Nanobody mutations at the surface of FdhD

A glutamate at the end of a helix, surrounded by residues from the binder's CDR1 and CDR2 loops, marks this site on the bacterial sulfur carrier protein FdhD. The binder is a nanobody. All structures and binding effects described here are computed rather than measured.

Target sequence: MTPKDSFLCDVLEYSAGAFAETSISAIAEIPLAIYLNGRKVIRLLCTGKDPEALAVGFLKSEGFLKDRNDLIEIEVEEKSRSLCVHISAHCPPFSEDAAGGSVILGSSGGAGFDKNPDPVSEINPHSDLKVSAEEILFLMRELDGRSELFRVTGGCHNAALCEPGRILIFCEDLGRHNAIDMICGKCFLEDIDTRDKLIVTTGRIGSEILVKALRIGVSVLASRSAATRLSIHLARKTGMTLIGYVRKNRLTVYNHAGRIKGIS

Starting nanobody: QVKLQESGGGLVQPGESLTLSCAVSVRISSLKRVGWYRQAPGKQREMVASISITDRLTYLDSVKGRFTVSRDNTKNTVKLQMNSLKPEDTAIYYCNAVRIYGGQDVDYWGQGTQVTVSS

Co-folded model of the target and the binder:
Amino acid sequence: MTPKDSFLCDVLEYSAGAFAETSISAIAEIPLAIYLNGRKVIRLLCTGKDPEALAVGFLKSEGFLKDRNDLIEIEVEEKSRSLCVHISAHCPPFSEDAAGGSVILGSSGGAGFDKNPDPVSEINPHSDLKVSAEEILFLMRELDGRSELFRVTGGCHNAALCEPGRILIFCEDLGRHNAIDMICGKCFLEDIDTRDKLIVTTGRIGSEILVKALRIGVSVLASRSAATRLSIHLARKTGMTLIGYVRKNRLTVYNHAGRIKGIS
Amino acid sequence: QVKLQESGGGLVQPGESLTLSCAVSVRISSLKRVGWYRQAPGKQREMVASISITDRLTYLDSVKGRFTVSRDNTKNTVKLQMNSLKPEDTAIYYCNAVRIYGGQDVDYWGQGTQVTVSS
């Protein structure tokens, strides 16, 4: 049984100089624990949508899983107020101490990086993908137009896997890291080649989001929001095309890496 | 182990509609794809419609625009809405699911439900 991703709440709305009683929708927070081979990896908060994709995507984007042949089985345990996803896979063991504390919201915590034999610095996007500024602006408008949950709650983040000119996979969750992980999980489970694809998202691009994009295997990452200094540094070091502040008719290119049409 | 049970087959007149339903014993969100195949007497089983975990839809050309596949993750059901039925749609319709198990794509099948469209 899948939990609801939003709930009606009675509120007061101030408008035209007065308060009035009304109802709004508020986004849900559902605890999700992810287990790998019987050991808890992380506890995070999510909307409860597509927990299989979220869990597999988290493990892939954090470097615990490399390809589909590693995955043995996925089992979801539904509880009255929470979810557990139990994943069986062929992978090196990990220490629970390295997984971090009790709640890590979409974070990679030091453990995933320290235990992964494939360091992020060795991931170099080698795609011949080219996109125009207009294509990126269009994809962001399409992303904004797709979210019913954001439209009614204002409390979620969106992400999409795209080709130039169209969205292929759309995901949303209360956490920006979770939306990226759900894309990763769906690509992993459906065996989608990400090399000539791009990700557009609504949230700020911190270093952990950049690392996830690298492990997903995309070459272009664009956001409505800003990127941090460390994410810009990592993008320039690895060759990831990184774009932020995507608006109606403007965007900022932090690193083009030869993939933006009209830049020499 | 994935168990699939079809329902909704029957005898209809040309131009009429039917809805097939498939109850799935596992979470549909854990499956790579679900869909419908059919087999007419003397013919090979053929894919009719499928929907993937990313909601990518695939249809047999001869049913495009008439049939709609959908899934309900809450009820763990897959449905096939069949409109404007023709005598050539007469077949046994099978629910299909694809699950990743042991690193492999594994197909699961229902028992089938008969759809007969009068000539």
């Amino acid at each position: 049984m899948t939990p609801k991703d939003s709930f009606l709440c009675d509120v007061l709305e101030y408008s035209a100089g007065a308060f009035a009683e009304t109802s709004i929708s508020a986004i849900a927070e559902i605890p999700l624990a992810i287990y790998l081979n019987g050991r808890k990896v992380i506890r995070l908060l999510c909307t409860g949508k597509d927990p299989e994709a979220l869990a597999v995507g988290f493990l892939k984007s954090e470097g615990f899983l490399k390809d589909r042949n590693d995955l043995i089985e996925i089992e979801v345990e539904e509880k009255s107020r929470s979810l557990c996803v139990h994943i069986s896979a062929h992978c090196p063991p990990f220490s629970e101490d390295a997984a971090g504390g009790s709640v890590i919201l979409g974070s990679s915590g030091g453990a995933g990086f320290d235990k992964n034999p494939d360091p992020v610095s060795e991931i170099n996007p080698h795609s011949d993908l080219k996109v125009s500024a207009e294509e990126i602006l269009f994809l962001m408008r399409e992303l904004d137009g797709r979210s019913e949950l954001f439209r009614v709650t204002g409390g979620c983040h969106n992400a999409a896997l795209c080709e130039p000119g169209r969205i292929l996979i759309f995901c949303e969750d209360l956490g920006r890291h979770n939306a990226i992980d759900m894309i990763c999980g769906k690509c992993f489970l459906e065996d989608i080649d990400t090399r000539d694809k791009l990700i557009v998202t609504t949230g700020r691009i911190g270093s952990e989001i950049l690392v996830k994009a690298l492990r997903i295997g995309v070459s272009v990452l664009a956001s409505r929001s800003a990127a941090t200094r460390l994410s810009i540094h990592l993008a320039r070091k690895t060759g990831m095309t990184l774009i932020g502040y995507v608006r109606k008719n403007r965007l900022t290119v932090y690193n083009h890496a030869g993939r933006i049409k009209g830049i020499s | 182990q994935v168990k699939l049970q079809e329902s909704g087959g029957g005898l209809v007149q040309p131009g009429e509609s039917l809805t097939l339903s498939c109850a799935v014993s596992v979470r549909i969100s854990s499956l790579k794809r679900v869909g419908w195949y059919r087999q007419a007497p003397g013919k090979q089983r053929e894919m009719v419609a499928s929907i993937s975990i990313t909601d990518r839809l695939t249809y047999l050309d001869s049913v495009k625009g008439r049939f709609t596949v959908s899934r309900d993750n809450t009820k763990n059901t897959v449905k096939l809405q069949m409109n404007s039925l023709k005598p050539e749609d007469t077949a046994i319709y099978y629910c299909n699911a694809v699950r990743i198990y042991g690193g492999q794509d594994v197909d699961y099948w229902g028992q089938g439900t008969q759809v007969t469209v009068s000539s």

Numbering runs sequentially along each chain and follows no antibody scheme. The glutamate is the target's Glu190. Elsewhere, CDR1 meets target Glu52, while CDR3 lies along target Arg68, Leu71 and Ile72. Every mutation is in the nanobody, and each mutant is made from and compared with the template, the best design so far.

1. Is binding to the target diminished in the Ile53→Lys mutant? Result: Yes, predicted binding is greatly diminished. In the template, Ile53 of CDR2 rests against target Leu189 and Glu190, whereas the mutant cannot be placed reliably on the target. Lysine might seem a natural partner for the glutamate, but this position probably needs nonpolar packing more than an opposite charge.

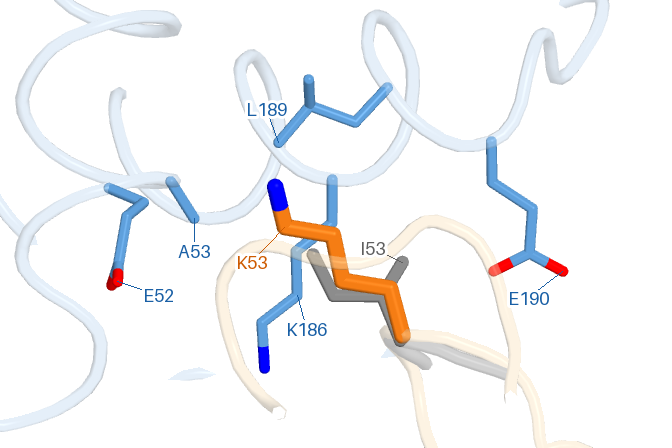
Ile53→Lys, laid onto the template's pose, with the old side chain gray, the new one orange and target residues, including Lys186, Leu189 and Glu190, blue. These views use one predicted model apiece and draw its polar contacts as dashes; the text counts only contacts that most of the models share.

2. Does Ile100→Arg favour binding or disfavour it? Result: It is predicted to disfavour it. Ile100 of CDR3 lies against target Arg68 and Leu189, and with arginine there, no dependable binding arrangement emerges. A likely reason is that a positive charge replaces a hydrophobic contact right beside the target's own arginine.

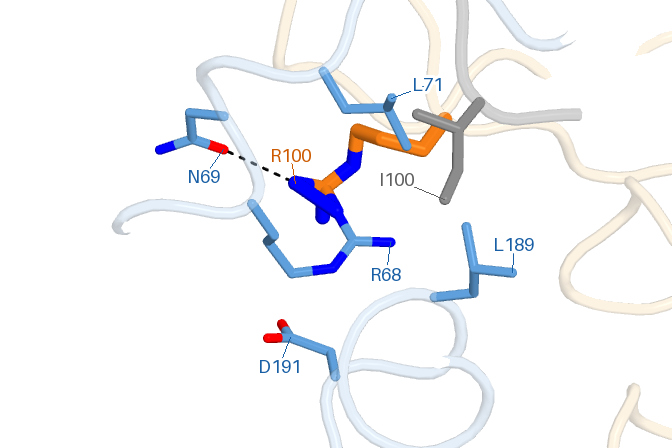
Ile100→Arg near target Arg68, Leu71 and Leu189.

3. Does Lys32→Glu make the binder–target association less stable? Result: Yes, the modelled association becomes far less stable. Lys32 of CDR1 sits near the similarly charged target Arg68 but also touches target Glu190. The mutant's position on the target is uncertain. Reversing the charge could relieve repulsion from the arginine, yet an acid next to Glu190 probably costs much more.

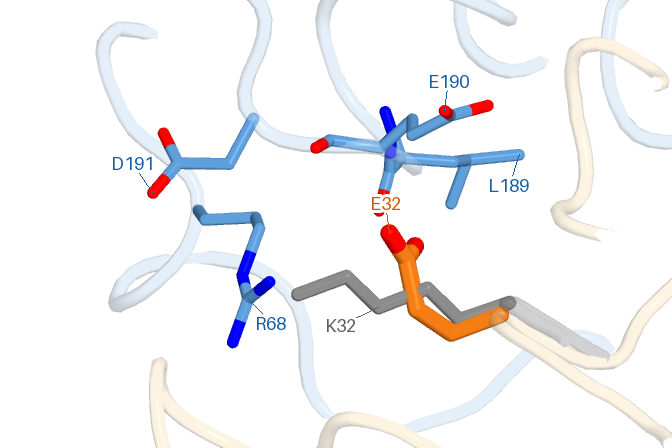
Lys32→Glu, laid onto the template's pose, with target Arg68, Leu189, Glu190 and Asp191.

4. If Thr54→Tyr were made, would binding to the target suffer? Result: Yes, binding is expected to suffer badly. Thr54 of CDR2 fits against target Ile169, Lys186 and Glu190, and hydrogen-bonds to that glutamate through both backbone and side chain. The tyrosine mutant yields no trustworthy complex. Tyrosine keeps a hydroxyl, but carries it on a ring that is presumably too large for this spot.

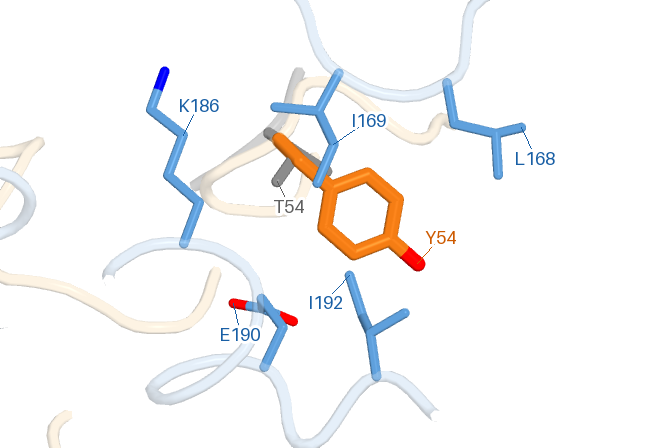
Thr54→Tyr among target Ile169, Lys186, Glu190 and Ile192.

5. After Ser29→Tyr, does the nanobody bind the target more or less avidly? Result: Much less avidly, according to the prediction. Ser29 of CDR1 hydrogen-bonds to target Glu52, and the mutant has no well-defined placement. The long aromatic side chain probably cannot put its hydroxyl where serine does without pushing the loop away.

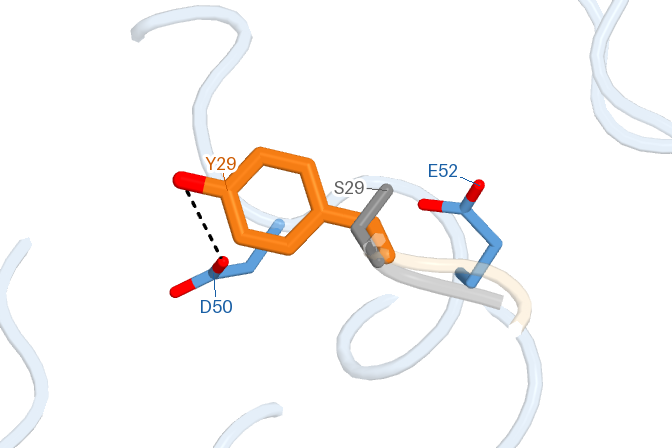
Ser29→Tyr beside target Asp50 and Glu52.

6. In what direction, if any, would Gly102→Lys move binding to the target? Result: Predicted binding moves upward, and this mutant becomes the template. Glycine and lysine at this CDR3 position make the same backbone-to-backbone hydrogen bond with target Ile72, so the contacts do not explain the gain. Lysine may restrain a flexible loop or complement the site's many acidic residues.

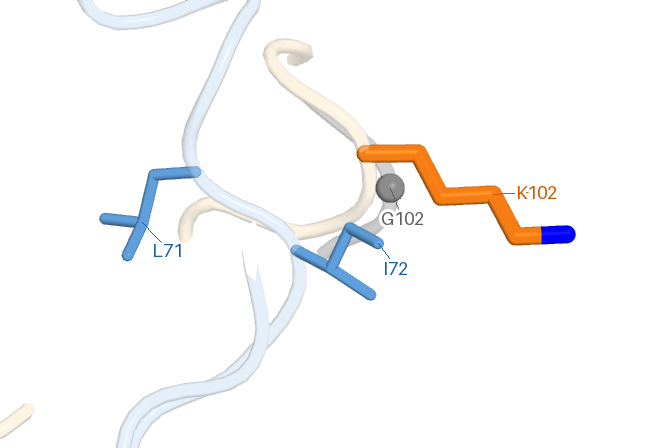
Gly102→Lys alongside target Leu71 and Ile72.

7. Is binding diminished in the Lys32→Arg mutant? Result: Yes, computed binding is diminished, and the template keeps lysine. The contact between Lys32 and target Glu190 gives way to a hydrogen bond from arginine to that residue's backbone, while target Arg68 remains close. The new bond is evidently not enough, perhaps because the broader charged group fits less comfortably between these neighbours.

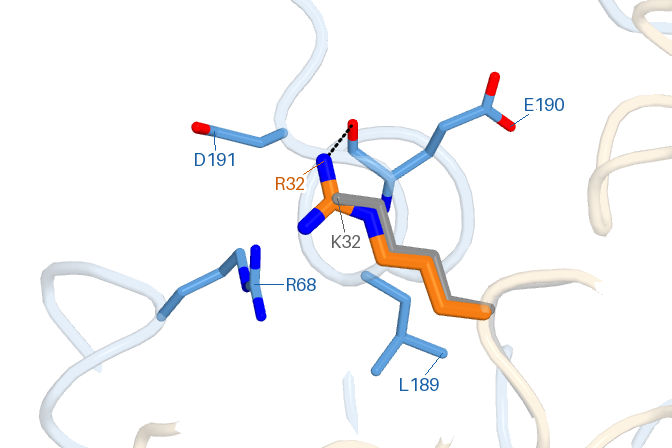
Lys32→Arg with target Arg68, Leu189, Glu190 and Asp191.

8. Does Thr54→Ser favour binding or disfavour it? Result: It favours predicted binding, and the mutation is carried forward. Serine preserves the backbone and side-chain hydrogen bonds to target Glu190 and still touches target Ile169 and Lys186, giving up only threonine's packing against the glutamate. Taken with the tyrosine mutant, this suggests a tight space where shedding a methyl group lets the hydrogen bonds settle better.

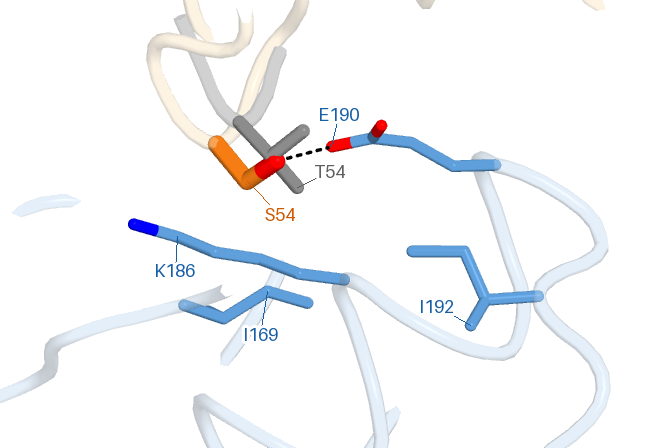
Thr54→Ser among target Ile169, Lys186, Glu190 and Ile192.

9. Does Arg56→Val make the association less stable? Result: Yes, it is predicted to become less stable, so arginine stays. Arg56 of CDR2 only grazes target Leu168, Glu190 and Ile192, and valine makes no consistent contact at all. Such light contacts say little about the loss, but charges act at a distance, and arginine's attraction to Glu190 may be what is missed.

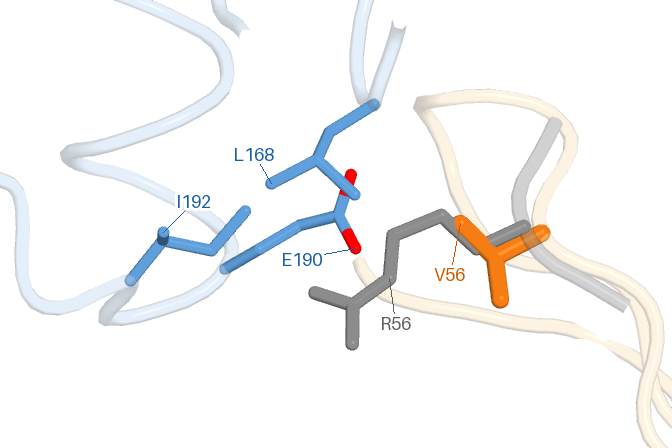
Arg56→Val near target Leu168, Glu190 and Ile192.

10. If Gly103→Leu were made, would binding suffer? Result: Yes, modelled binding suffers severely. Gly103 of CDR3 forms a main-chain hydrogen bond with the backbone of target Leu71. Leucine loses it and merely brushes target Asn69, and the neighbouring bond between binder Lys102 and target Ile72 disappears too. Glycine probably permits a backbone shape, or a closeness of approach, on which this stretch of the loop depends.

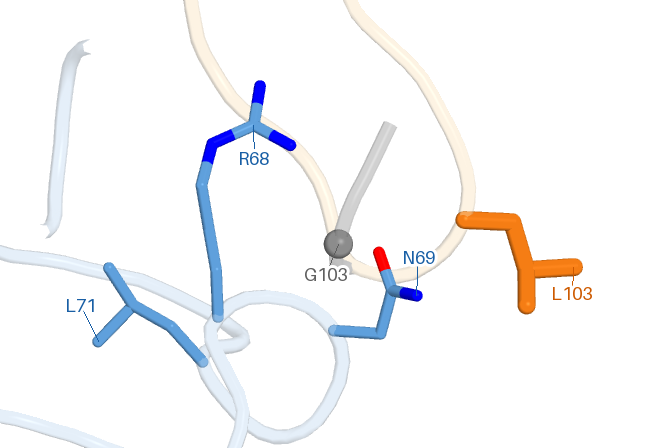
Gly103→Leu beside target Arg68, Asn69 and Leu71.

11. After Ile100→Leu, does the nanobody bind more or less avidly? Result: More avidly, by prediction, and this mutant is the new template. Leucine keeps the contact with target Arg68 and exchanges target Leu189 for Leu71 and Phe188. Elsewhere, binder Ser52 gains packing against target Glu190, and binder Tyr101 against target Glu73. Moving the side chain's branch outward appears to suit this hydrophobic patch and may help seat the surrounding loops.

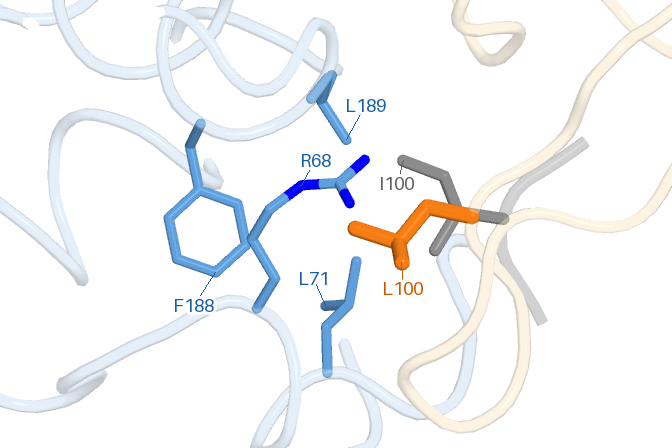
Ile100→Leu with target Arg68, Leu71, Phe188 and Leu189.

12. In what direction, if any, would Lys32→Arg move binding now that the template also carries Thr54→Ser/Ile100→Leu? Result: Sharply downward, as computed. Arginine trades lysine's contact with target Glu190 for a hydrogen bond to the backbone of target Leu189, and presses against the like-charged target Arg68. Binder Leu100 loses target Arg68 and Phe188, and binder Ser52 loses its packing against Glu190. Binder Leu100 and Gly103 gain contacts with target Ile72, which evidently do not compensate. The larger side chain seems to disturb the CDR3 fit, and lysine is retained.

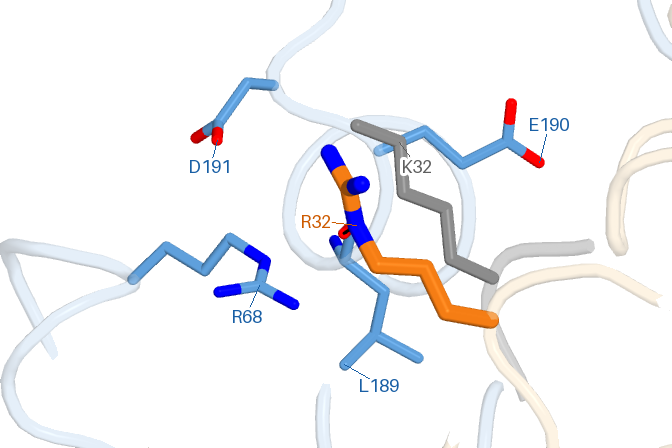
Lys32→Arg amid target Arg68, Leu189, Glu190 and Asp191.

13. Is binding diminished in the Ser29→Thr mutant? Result: No, predicted binding is about the same, and the template keeps serine. Threonine makes the same hydrogen bond to target Glu52. A hydroxyl close to the backbone seems to be what counts, with room for an extra methyl group though not for tyrosine's ring.

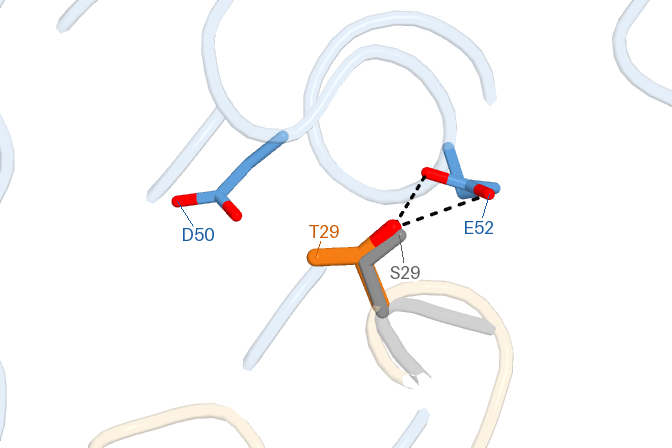
Ser29→Thr beside target Asp50 and Glu52.

14. Does Lys102→His favour binding or disfavour it? Result: It disfavours computed binding, so lysine remains. Histidine keeps the backbone hydrogen bond with target Ile72 and even adds packing against it, so the contacts leave the decline unexplained. Since lysine outperforms both glycine and the mostly neutral histidine, its positive charge is a plausible advantage.

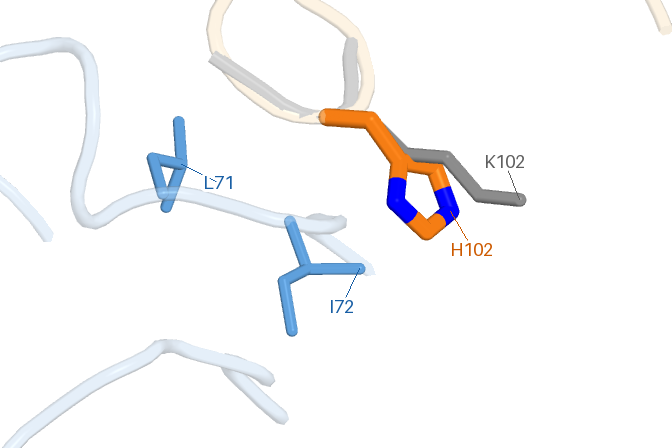
Lys102→His alongside target Leu71 and Ile72.

15. Does Ile53→Leu make the association less stable? Result: No, the predicted association becomes more stable, and the mutation joins the template. Leucine still lies against target Leu189 and Glu190 and now reaches target Lys186, although binder Ser52 gives up its packing against Glu190. The differently branched side chain probably covers this face of the helix better while staying nonpolar.

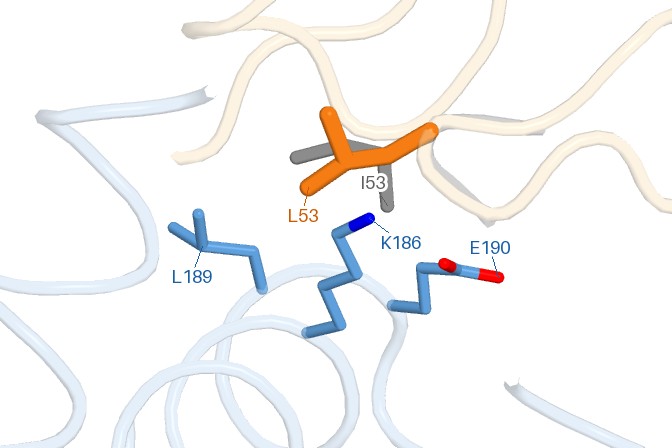
Ile53→Leu with target Lys186, Leu189 and Glu190.

16. If Leu53→Tyr were made, would binding suffer? Result: Yes, a large loss is predicted, and leucine stays. Its fit against target Lys186, Leu189 and Glu190 is replaced by no clear mode of binding. Alongside the lysine mutant, this points to a space that accepts a medium aliphatic side chain but neither a charge nor a bulky polar ring.

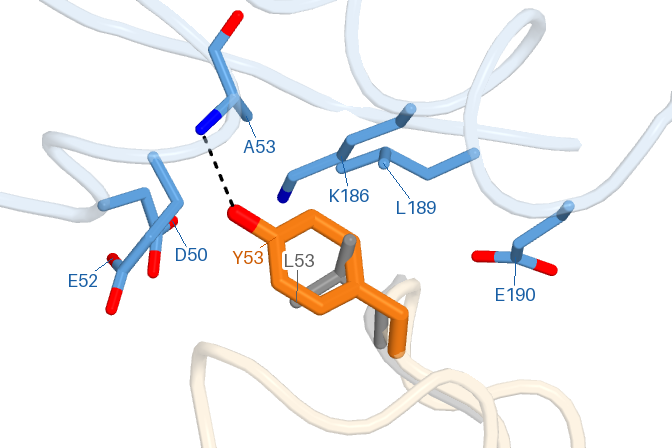
Leu53→Tyr near target Glu52, Lys186, Leu189 and Glu190.

17. After Arg27→Tyr, does the nanobody bind more or less avidly? Result: It is expected to bind far less avidly, and the template is unchanged. Arg27 of CDR1 forms salt bridges with target Glu52 and Glu78 and lies against Glu52 and Val76. With tyrosine, the nanobody finds no convincing position. A ring could offer packing, but it cannot pair its charge with the glutamates, having none, and that pairing probably anchors CDR1.

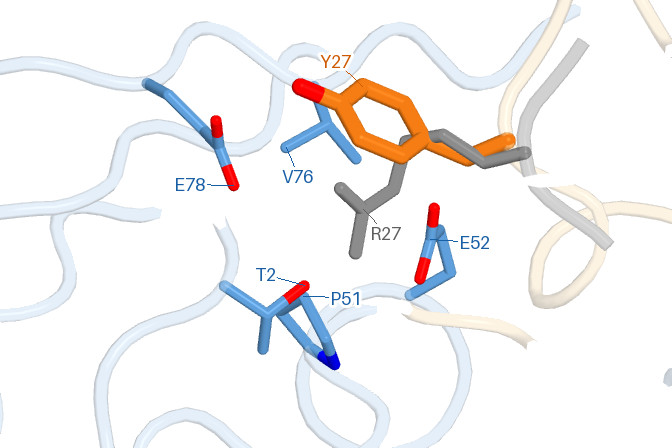
Arg27→Tyr among target Pro51, Glu52, Val76 and Glu78.

The best design overall carries Ile53→Leu/Thr54→Ser/Ile100→Leu/Gly102→Lys. Its predicted binding is far better than that of the starting nanobody, and its interface is modelled with confidence.

Final nanobody: QVKLQESGGGLVQPGESLTLSCAVSVRISSLKRVGWYRQAPGKQREMVASISLSDRLTYLDSVKGRFTVSRDNTKNTVKLQMNSLKPEDTAIYYCNAVRLYKGQDVDYWGQGTQVTVSS

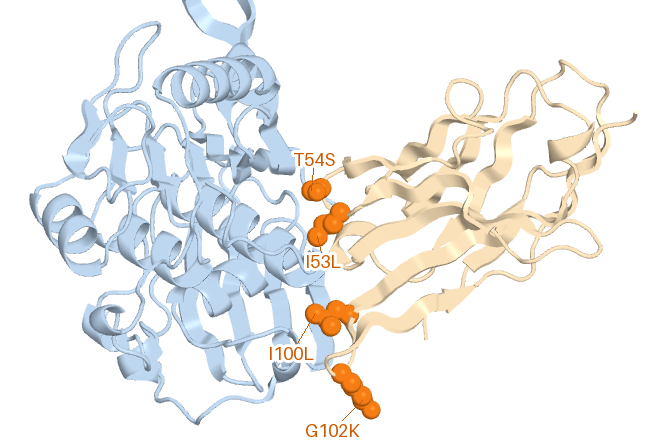
The whole final complex, with the target pale blue, the binder pale orange and the side chains that differ from the start as orange spheres.

Around target Glu190, the predictions favour a compact CDR2. Binder position 53 does best with leucine against target Lys186, Leu189 and Glu190, and position 54 with serine, which joins binder Ser52 in hydrogen-bonding to the glutamate. Positive charge nearby also appears useful. Binder Arg56 forms a salt bridge with Glu190 in the final complex, and position 32 prefers lysine to both glutamate and arginine, despite the nearness of target Arg68.

At target Glu52 and Glu78, the predictions favour arginine at binder position 27, supported by a small hydroxyl residue, serine or threonine, at 29. In CDR3 they favour leucine at 100 against target Arg68, Leu71 and Phe188, with lysine at 102 and glycine at 103 pairing their backbones with target Ile72 and Leu71. Salt bridges from binder Arg99 to target Glu73 and from binder Asp105 to target Arg68 flank this stretch, though no mutant tests them.

The changes to avoid, on these predictions, are tyrosine at binder positions 27, 29, 53 and 54, positive charge at the hydrophobic positions 53 and 100, loss of positive charge at 32, 56 or 102, and a bulky side chain at 103. The modelled target rewards small refinements of shape that leave its hydrogen bonds and salt bridges in place.